# Reshaping a nanobody against the glycosyltransferase SunS

Let's begin with a tyrosine. It sits on a strand of our target, the SPBc2 prophage-derived glycosyltransferase SunS, and offers its ring to a nanobody's third binding loop, CDR3. From there the site runs across helices and loops dotted with acidic residues.

Here is the target: MSQAQRATISAIIITKNEEQILPECLASLDWVDEIIVVDSGSTDNTIAIAEAAGAKVHVNAEWPGFGKQKQLAQSYATKDWVLAIDADEVITEELKNSILGVLADPPQNTLFILRRTTWVFGRFLKHSGWYDKIVRLYPRKLTGYNDALVHEKIIEPEGSTKQTLNGDMLHYSYRDLHQYLVKSAFYAKSWADGRQARGKKSSISQGILHALGCFLKMYVLKRGFLDGKQGFLIAVLSAHSTFVKYADLWIRANDSRAAK

And here is the starting nanobody: QVQLVESGGGLVQAGGSLRLSCTASGYFDSLLIMAWYRQAPGKERELVAAIGSRGRTNYADSVKGRFTISRDNTKNTVSLQMDSLKPEDTAVYYCNAIVFDRLTAESNSFWGQGTQVTVSS

Computed backbone of the complex, before any changes:
């Protein structure tokens, strides 16, 4: 059974302390021609796991932001196509077959969009704003990531087209409710830090209105009610997080100890 | 809980061969990676060879061409055929398995107790 004549593919992954999920990510990539891992200075078994899986591992502990770290990972890639995948993401068999199908006769100047579904408390969400479409498969020599510190994106060259592949990429974001709340609190604090640094203020009423808006957007507009009990739960938890970030900013302005 | 049982170590002359075997038992959803590590006295544990669930292998440079790792997924067994053994291959060899639990979405690493390989000159 020859697989000759398909375009070759490098998977690129950036890592930091991902020993819990990286093995599943890497197992889902056992069909790619090359795996590049750029590690940001892990202190757990992440590097050893990547090496055992046969990845080419490079360490760059001087964090340059997400965009530039992914650019660095791509710079080590040597194959025709790049599959950009996060350490907590898993390629399903269906998605693998879709990728191999297009690489058998790849269209010119085309970027491929993958659908990503996130595991939340026992269910992969298909609604609630948690079923993303993201460019993750592209010709190595055509394009790459922008310089963004966060929310990095693939640069879309003029004249390029995009196609969405069938099959899902699985995203294992949260292990349990406690981990969700810890991460949520970190993001709310970071949001308030940025607003405070720019002299912004908030009110408790603003927090309530944004939380209600967040819930209605996720549960009604994004049809979270179709994601079962998990859809309701994530909408409530996201609304709570939204309230907390505005409340934090208000507290900082009204309590000199909280301003630190 | 996952248990790993190693066998096949022993004493052998330089240039000889040994075959190590390790069987994983217990409950797990996916047995992702099985590997052999070794630790010589006074040295850190090092990867010797690893094999994924679909057969992708990786070898330490020092053993490429001499050692062959293989896996039987029906018996959850990993084997290491060690040929052209050298005195520097003397070490305790440890079986390692990485399993995935879909309920917790976590990987866990399990280790055998080790088997001694001694290569005399």
């Amino acid at each position: 059974m020859s697989q000759a004549q398909r375009a070759t593919i490098s998977a690129i992954i950036i890592t930091k302390n991902e020993e819990q999920i990286l093995p599943e990510c890497l197992a889902s990539l056992d069909w790619v021609d090359e795996i590049i891992v750029v590690d940001s200075g892990s202190t757990d078994n992440t590097i050893a796991i990547a090496e055992a899986a046969g990845a080419k591992v490079h360490v760059n502990a001087e964090w340059p932001g997400f965009g530039k770290q992914k650019q660095l990972a791509q710079s080590y890639a040597t194959k025709d196509w790049v599959l950009a995948i996060d350490a907590d993401e898993v390629i399903t068999e269906e998605l693998k077959n879709s990728i191999l199908g297009v690489l058998a006769d790849p269209p010119q100047n085309t970027l491929f969009i993958l659908r990503r579904t996130t595991w939340v408390f026992g269910r992969f969400l298909k609604h609630s704003g948690w079923y993303d479409k993201i460019v993750r498969l592209y010709p190595r020599k055509l394009t790459g990531y922008n310089d963004a510190l966060v929310h990095e994106k693939i640069i879309e060259p003029e004249g390029s087209t995009k196609q969405t592949l069938n099959g899902d990429m699985l995203h294992y974001s949260y292990r349990d409710l406690h981990q969700y709340l810890v991460k949520s609190a970190f993001y709310a604090k970071s949001w308030a830090d940025g607003r405070q640094a720019r002299g912004k203020k908030s009110s408790i009423s603003q927090g309530i209105l944004h939380a209600l808006g967040c819930f209605l957007k996720m549960y009604v507009l994004k049809r979270g009610f179709l994601d079962g009990k998990q859809g309701f739960l994530i909408a409530v938890l996201s609304a709570h997080s939204t309230f907390v970030k505005y409340a934090d900013l208000w507290i900082r302005a009204n309590d000199s100890r909280a301003a630190k | 809980q996952v248990q790993l049982v190693e066998s096949g170590g022993g004493l052998v002359q330089a240039g000889g061969s040994l075959r190590l075997s390790c069987t994983a038992s217990g409950y797990f959803d996916s047995l992702l990676i099985m590997a052999w590590y070794r630790q010589a006295p006074g040295k850190e544990r090092e990867l010797v060879a690893a094999i994924g669930s679909r057969g992708r292998t990786n070898y330490a440079d020092s053993v490429k061409g001499r050692f062959t790792i293989s896996r039987d997924n029906t018996k959850n067994t990993v084997s290491l055929q060690m040929d052209s053994l050298k005195p520097e291959d003397t070490a305790v060899y440890y079986c390692n398995a990485i399993v995935f639990d879909r309920l917790t979405a976590e990987s866990n690493s399990f280790w055998g107790q080790g088997t001694q390989v001694t290569v005399s000159s």

All structures and binding effects here are model predictions, so experiments might tell another story. We number sequentially along each chain, without an antibody numbering scheme. Every replacement is in the nanobody, and each round starts from the best design so far, our baseline.

## Round 1: Position 54

We change arginine 54 to glutamate in CDR2. The arginine forms salt bridges with the target's Asp30 and Glu93, and lies near its like-charged Lys96.

Against the target, this replacement makes for a worse predicted binder, so the baseline stays. No reliable pose emerges, but a negative charge beside two target acids probably brings repulsion.

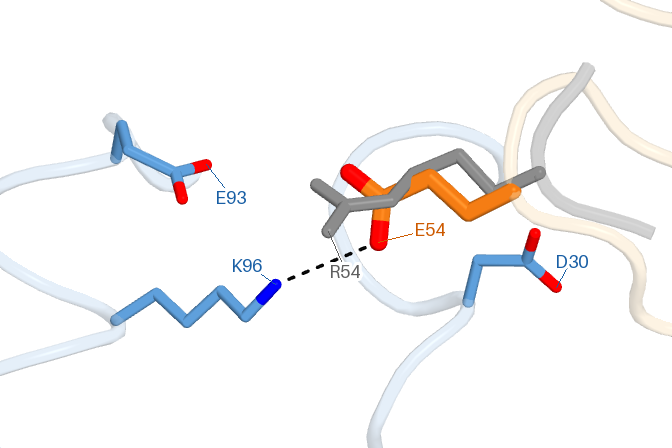
Arginine 54 to glutamate, with the old side chain gray, the new one orange, and target Asp30, Glu93 and Lys96 blue. These views use one predicted model apiece and draw its polar contacts as dashes; the text counts only contacts that most of the models share.

## Round 2: Position 100

Now take phenylalanine 100 to isoleucine in CDR3. The ring rests against the target's Ile21, Glu24 and Tyr172, our opening tyrosine.

Should this replacement be made, recognition is predicted to deteriorate sharply, and we leave it behind. The new contacts are uncertain. Isoleucine is still hydrophobic, but its smaller, branched shape may fail to span those three residues.

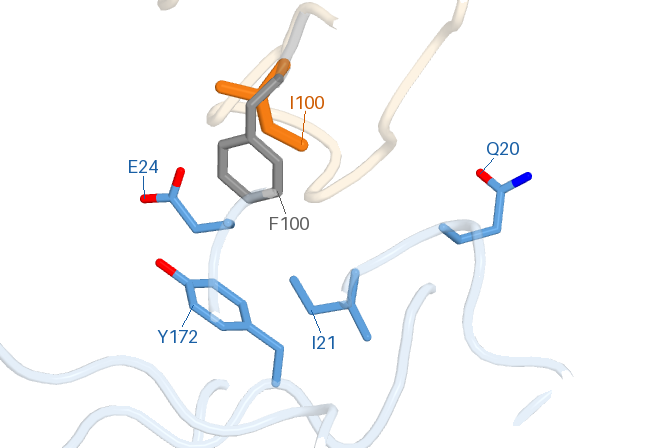
Phenylalanine 100 to isoleucine, overlaid on the baseline pose, with target Gln20, Ile21, Glu24 and Tyr172.

## Round 3: Positions 104 and 105

Two CDR3 replacements come together: threonine 104 to leucine and alanine 105 to glycine. The threonine only grazes target Arg175, while the alanine lies against target Tyr172.

In this mutant, predicted binding is greatly diminished, and we keep neither change. The complex has no dependable geometry. Glycine removes a methyl contact and may loosen the loop, although the leucine could also be responsible.

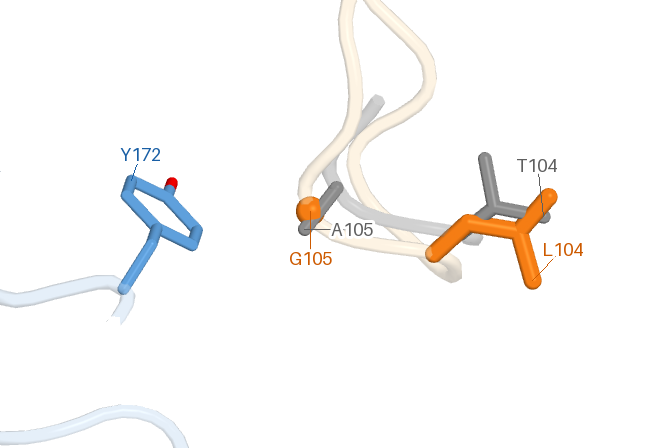
Alanine 105 to glycine and threonine 104 to leucine, with target Tyr172.

## Round 4: Positions 32 and 107

Next come leucine 32 to isoleucine in CDR1 and serine 107 to threonine in CDR3. The leucine covers Pro23, Glu24 and Ala27 on a target helix. The serine touches target Pro23 and hydrogen-bonds to the backbone of target Gln20.

The binder bearing both is expected to stick far worse than the baseline, which stands. Its placement is unclear. Both replacements put a branch next to the backbone, and either might crowd a close fit.

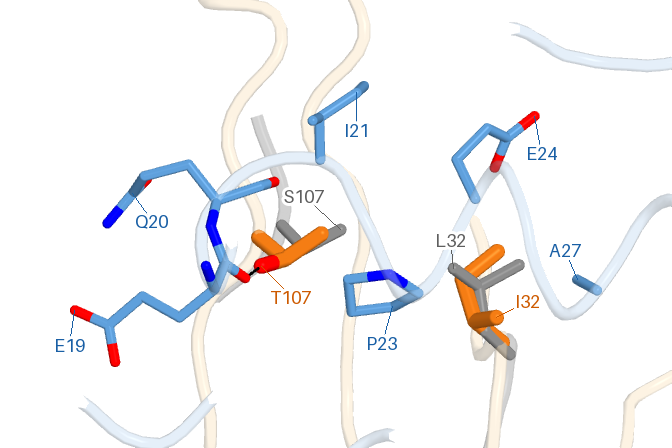
Serine 107 to threonine and leucine 32 to isoleucine, with target Glu19, Gln20, Ile21, Pro23, Glu24 and Ala27.

## Round 5: Position 32

Here we change just leucine 32 to histidine, over the same target Pro23, Glu24 and Ala27.

Under this replacement, the modelled interface becomes weaker, so leucine stays. We cannot place the histidine with confidence, but a polar ring probably suits the proline and alanine surface less well than a hydrocarbon does.

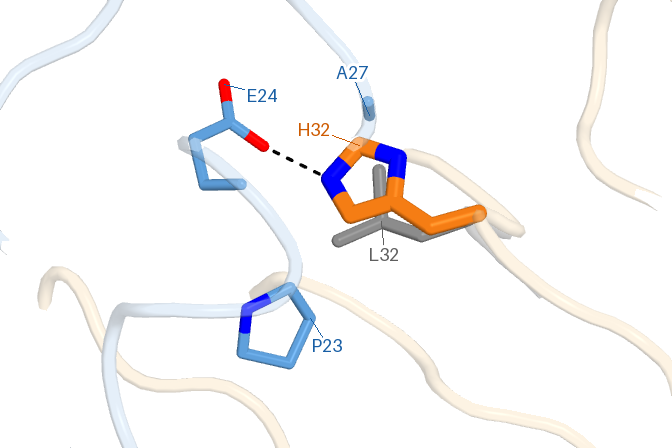
Leucine 32 to histidine, with target Pro23, Glu24 and Ala27.

## Round 6: Position 102

Consider arginine 102 to leucine. This CDR3 arginine only brushes the target's Trp119 and Tyr172.

Taken on its own, the replacement appears to disfavor predicted binding, and we drop it. There is no trustworthy pose, and such faint original contacts don't explain the loss.

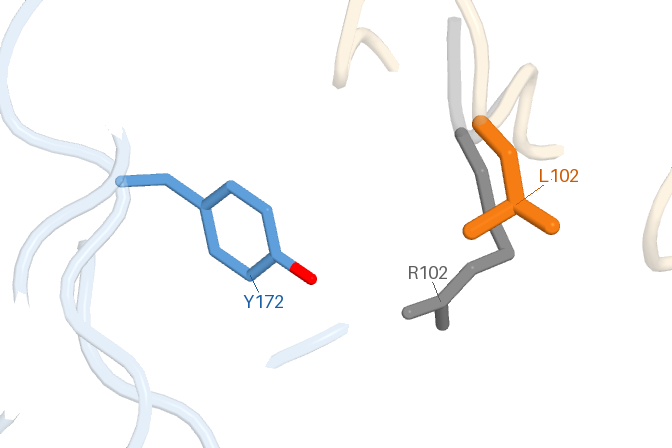
Arginine 102 to leucine, with target Tyr172.

## Round 7: Positions 100 and 104

We pair phenylalanine 100 to arginine with threonine 104 to glutamate. The ring meets target Ile21, Glu24 and Tyr172, and the threonine hardly reaches target Arg175.

Together they make for a far worse predicted binder, and the baseline holds. The contacts are unresolved. Putting a charge where a ring was packed may be costly, though we cannot separate that from the glutamate's effect.

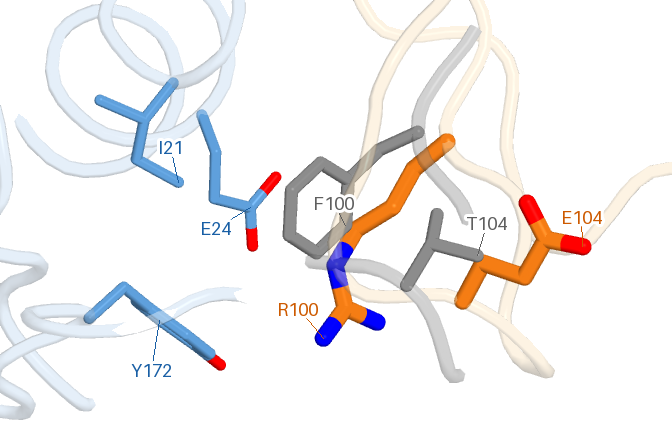
Phenylalanine 100 to arginine and threonine 104 to glutamate, overlaid on the baseline pose, with target Ile21, Glu24 and Tyr172.

## Round 8: Positions 98, 100 and 104

CDR3 now receives isoleucine 98 to tryptophan, phenylalanine 100 to tyrosine and threonine 104 to valine. The isoleucine sits on target Pro23, the phenylalanine on the patch beside target Tyr172, and the threonine at the fringe.

With these made, computed recognition deteriorates severely, so none is kept. No convincing pose appears. Tryptophan may be too bulky over the proline, or the tyrosine's hydroxyl may be hard to accommodate.

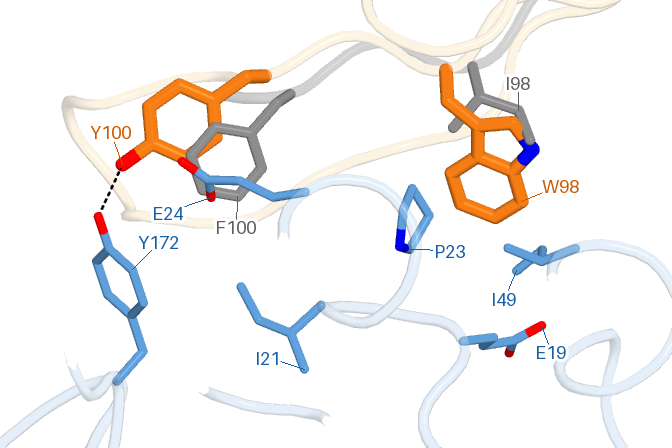
Phenylalanine 100 to tyrosine and isoleucine 98 to tryptophan, with target Glu19, Ile21, Pro23, Glu24, Ile49 and Tyr172.

## Round 9: Positions 100 and 106

Try phenylalanine 100 to asparagine with glutamate 106 to histidine. The ring occupies its usual patch, while the glutamate, also in CDR3, touches target Gln20 and forms a salt bridge with target Arg175.

The mutant's modelled binding is much diminished, and the baseline is unchanged. Without a credible pose, we can only suspect that small, polar asparagine gives up the ring's packing. The histidine's share is unknown.

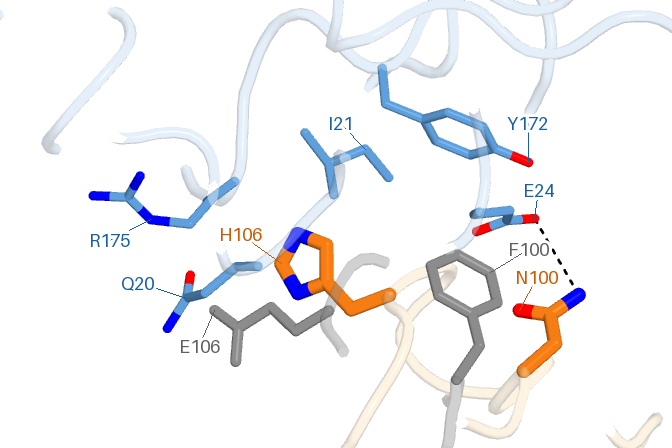
Phenylalanine 100 to asparagine and glutamate 106 to histidine, with target Gln20, Ile21, Glu24, Tyr172 and Arg175.

## Round 10: Position 107

We change serine 107 to glutamate. The serine nestles against target Gln20 and Pro23, bonding to the glutamine's backbone through both its hydroxyl and its own backbone.

This binder is predicted to stick far worse than the baseline, so serine remains. The new arrangement is uncertain, but glutamate is probably too long here, and it cannot donate the hydroxyl's hydrogen bond.

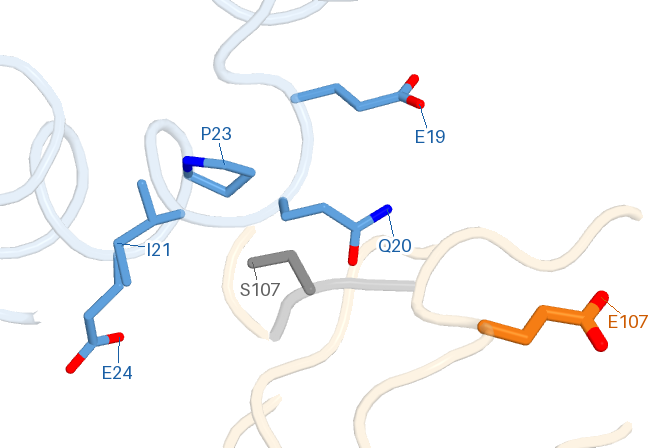
Serine 107 to glutamate, overlaid on the baseline pose, with target Glu19, Gln20, Ile21, Pro23 and Glu24.

## Round 11: Positions 32, 54 and 105

Each binding loop gets a replacement: leucine 32 to phenylalanine, arginine 54 to lysine and alanine 105 to phenylalanine. On the target, the old residues meet the Pro23 helix, the Asp30 and Glu93 pair, and Tyr172, respectively.

Under these replacements, the predicted interface becomes much weaker, and we discard them. We have no firm contacts to inspect. Lysine preserves the charge, so crowding by the new rings is plausible, though unproven.

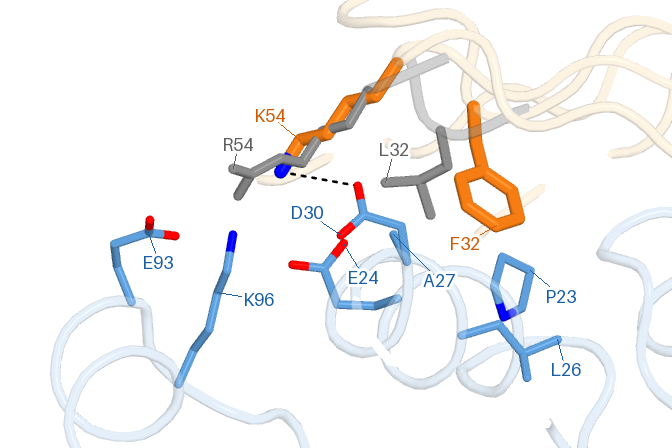
Leucine 32 to phenylalanine and arginine 54 to lysine, with target Pro23, Glu24, Leu26, Ala27, Asp30, Glu93 and Lys96.

## Round 12: Position 58

In CDR2, we take asparagine 58 to histidine. The asparagine hydrogen-bonds to the backbone of target Glu51 and rests on target Gly54.

By itself, this appears to disfavor computed binding, so we retain asparagine. The pose is doubtful, but a larger ring may not reproduce the amide's close approach to the target backbone.

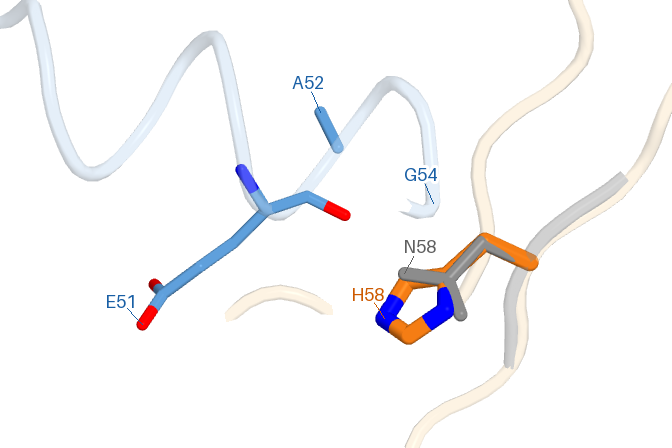
Asparagine 58 to histidine, overlaid on the baseline pose, with target Glu51, Ala52 and Gly54.

## Round 13: Positions 54 and 106

Now we combine arginine 54 to leucine and glutamate 106 to leucine. Both old residues form salt bridges, the arginine with target Asp30 and Glu93, the glutamate with target Arg175.

The pair makes for a better predicted binder and becomes our baseline. The binder's Leu54 lies against target Asp30, and its backbone and that of neighbouring Gly55 hydrogen-bond to that aspartate. Binder Leu106 touches target Gln20 and Arg175, while binder Ala105 gains contact with target Trp119.

Exposed salt bridges often contribute little, because their charges must shed water to pair. Packing and backbone bonds may more than compensate here, though neither leucine can take the credit alone.

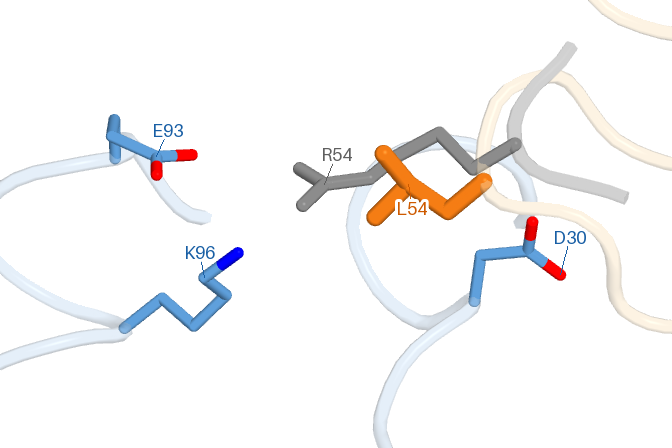
Arginine 54 to leucine, with target Asp30, Glu93 and Lys96.

## Round 14: Position 106

Next is leucine 106 to methionine, where the leucine leans on target Gln20 and Arg175.

With this made, recognition is predicted to improve, and we carry it forward. Methionine keeps the glutamine contact but, in this model, loses the arginine. Its flexible, unbranched chain may settle more comfortably, though the contacts alone don't explain the gain.

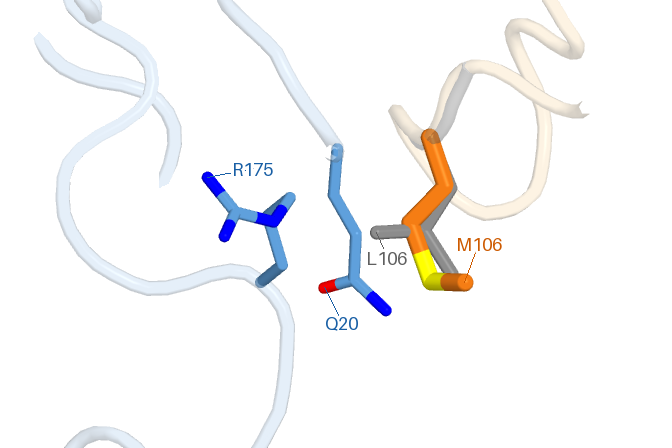
Leucine 106 to methionine, with target Gln20 and Arg175.

## Round 15: Position 33

In CDR1, we change isoleucine 33 to leucine. The isoleucine touches Ala53 on a target helix.

This mutant's predicted binding is enhanced, giving us a new baseline. Leucine reaches both Ala52 and Ala53 of the target. Binder Asn58 gains a hydrogen bond to the backbone of target Ala52, while binder Ala50 loses contact with that residue. Moving the branch outward probably fits the two alanines better.

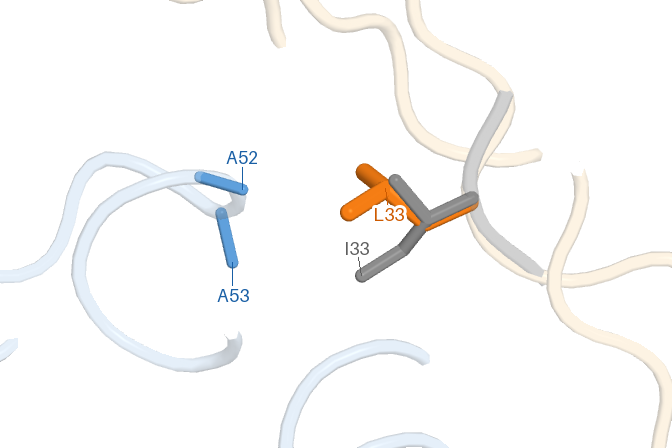
Isoleucine 33 to leucine, with target Ala52 and Ala53.

## Round 16: Positions 53, 100 and 103

Here we have serine 53 to lysine in CDR2, with phenylalanine 100 to tryptophan and leucine 103 to arginine in CDR3. The serine's backbone bonds to target Asp30, the ring meets target Ile21, Glu24 and Tyr172, and the leucine skims target Trp119.

The binder bearing all three is expected to stick better than the baseline, and takes its place. Lysine keeps the backbone bond and adds contact with target Ala27. Tryptophan covers the same partners as phenylalanine, and arginine finds no lasting contact. Binder Ser107 also gains a hydrogen bond to the backbone of target Glu19. A broader ring may help, as may positive charge near an acidic site, but their effects are entangled.

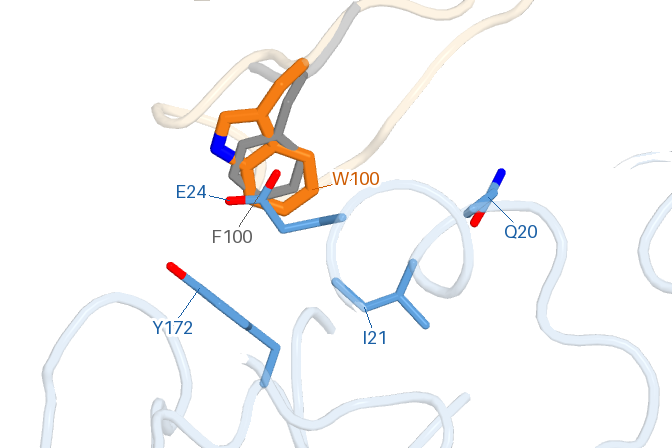
Phenylalanine 100 to tryptophan, with target Gln20, Ile21, Glu24 and Tyr172.

## Round 17: Position 56

We turn to arginine 56 to tyrosine in CDR2. The arginine lies along target Asp30 and hydrogen-bonds to the backbone of target Val32.

Under this replacement, the modelled interface becomes far weaker, so arginine stays. No pose is dependable, but a rigid ring probably cannot copy arginine's reach to that backbone.

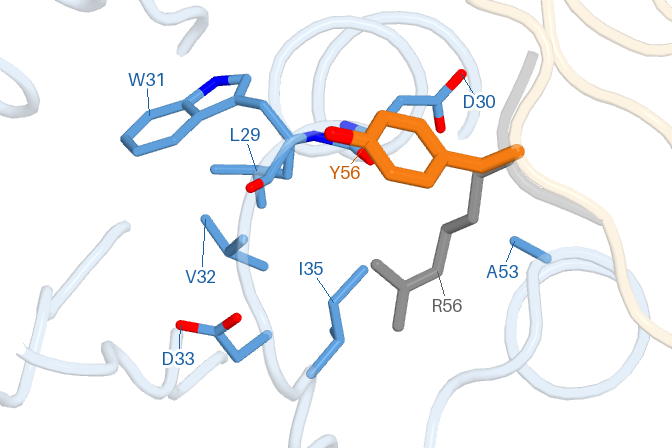
Arginine 56 to tyrosine, overlaid on the baseline pose, with target Leu29, Asp30, Trp31, Val32, Asp33, Ile35 and Ala53.

## What SunS wants from a binder

The best design overall comes from round 16: QVQLVESGGGLVQAGGSLRLSCTASGYFDSLLLMAWYRQAPGKERELVAAIGKLGRTNYADSVKGRFTISRDNTKNTVSLQMDSLKPEDTAVYYCNAIVWDRRTAMSNSFWGQGTQVTVSS

It carries Leu33, Lys53, Leu54, Trp100, Arg103 and Met106. Its interface is confidently modelled, and it is predicted to bind far better than the start.

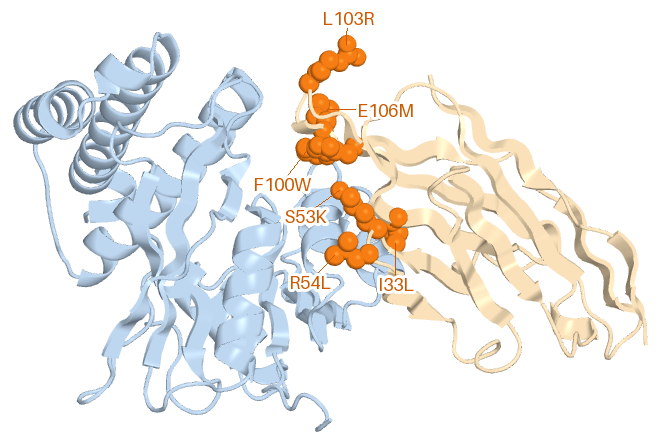
The whole final complex, with the target pale blue, the binder pale orange, and side chains that differ from the start as orange spheres.

The predictions favor a broad aromatic ring at binder position 100, against target Ile21, Glu24 and Tyr172. They favor modest hydrophobic side chains nearby: binder Leu32 and Ile98 over target Pro23, binder Leu33 over target Ala52 and Ala53, and binder Ala105 beside target Trp119 and Tyr172. Flexible Met106 in the binder meets target Gln20 and, in the final model, Arg175 too.

They also favor keeping the binder's Arg56, Asn58 and Ser107, which hydrogen-bond to the target backbone, while the binder's own backbone at 53 and 54 engages target Asp30. The starting salt bridges appear dispensable when both binder residues become leucines.

What they discourage in the binder is an acid at 54 or 107, histidine at 32 or 58, tyrosine at 56, leucine at 102, and giving up the ring at 100.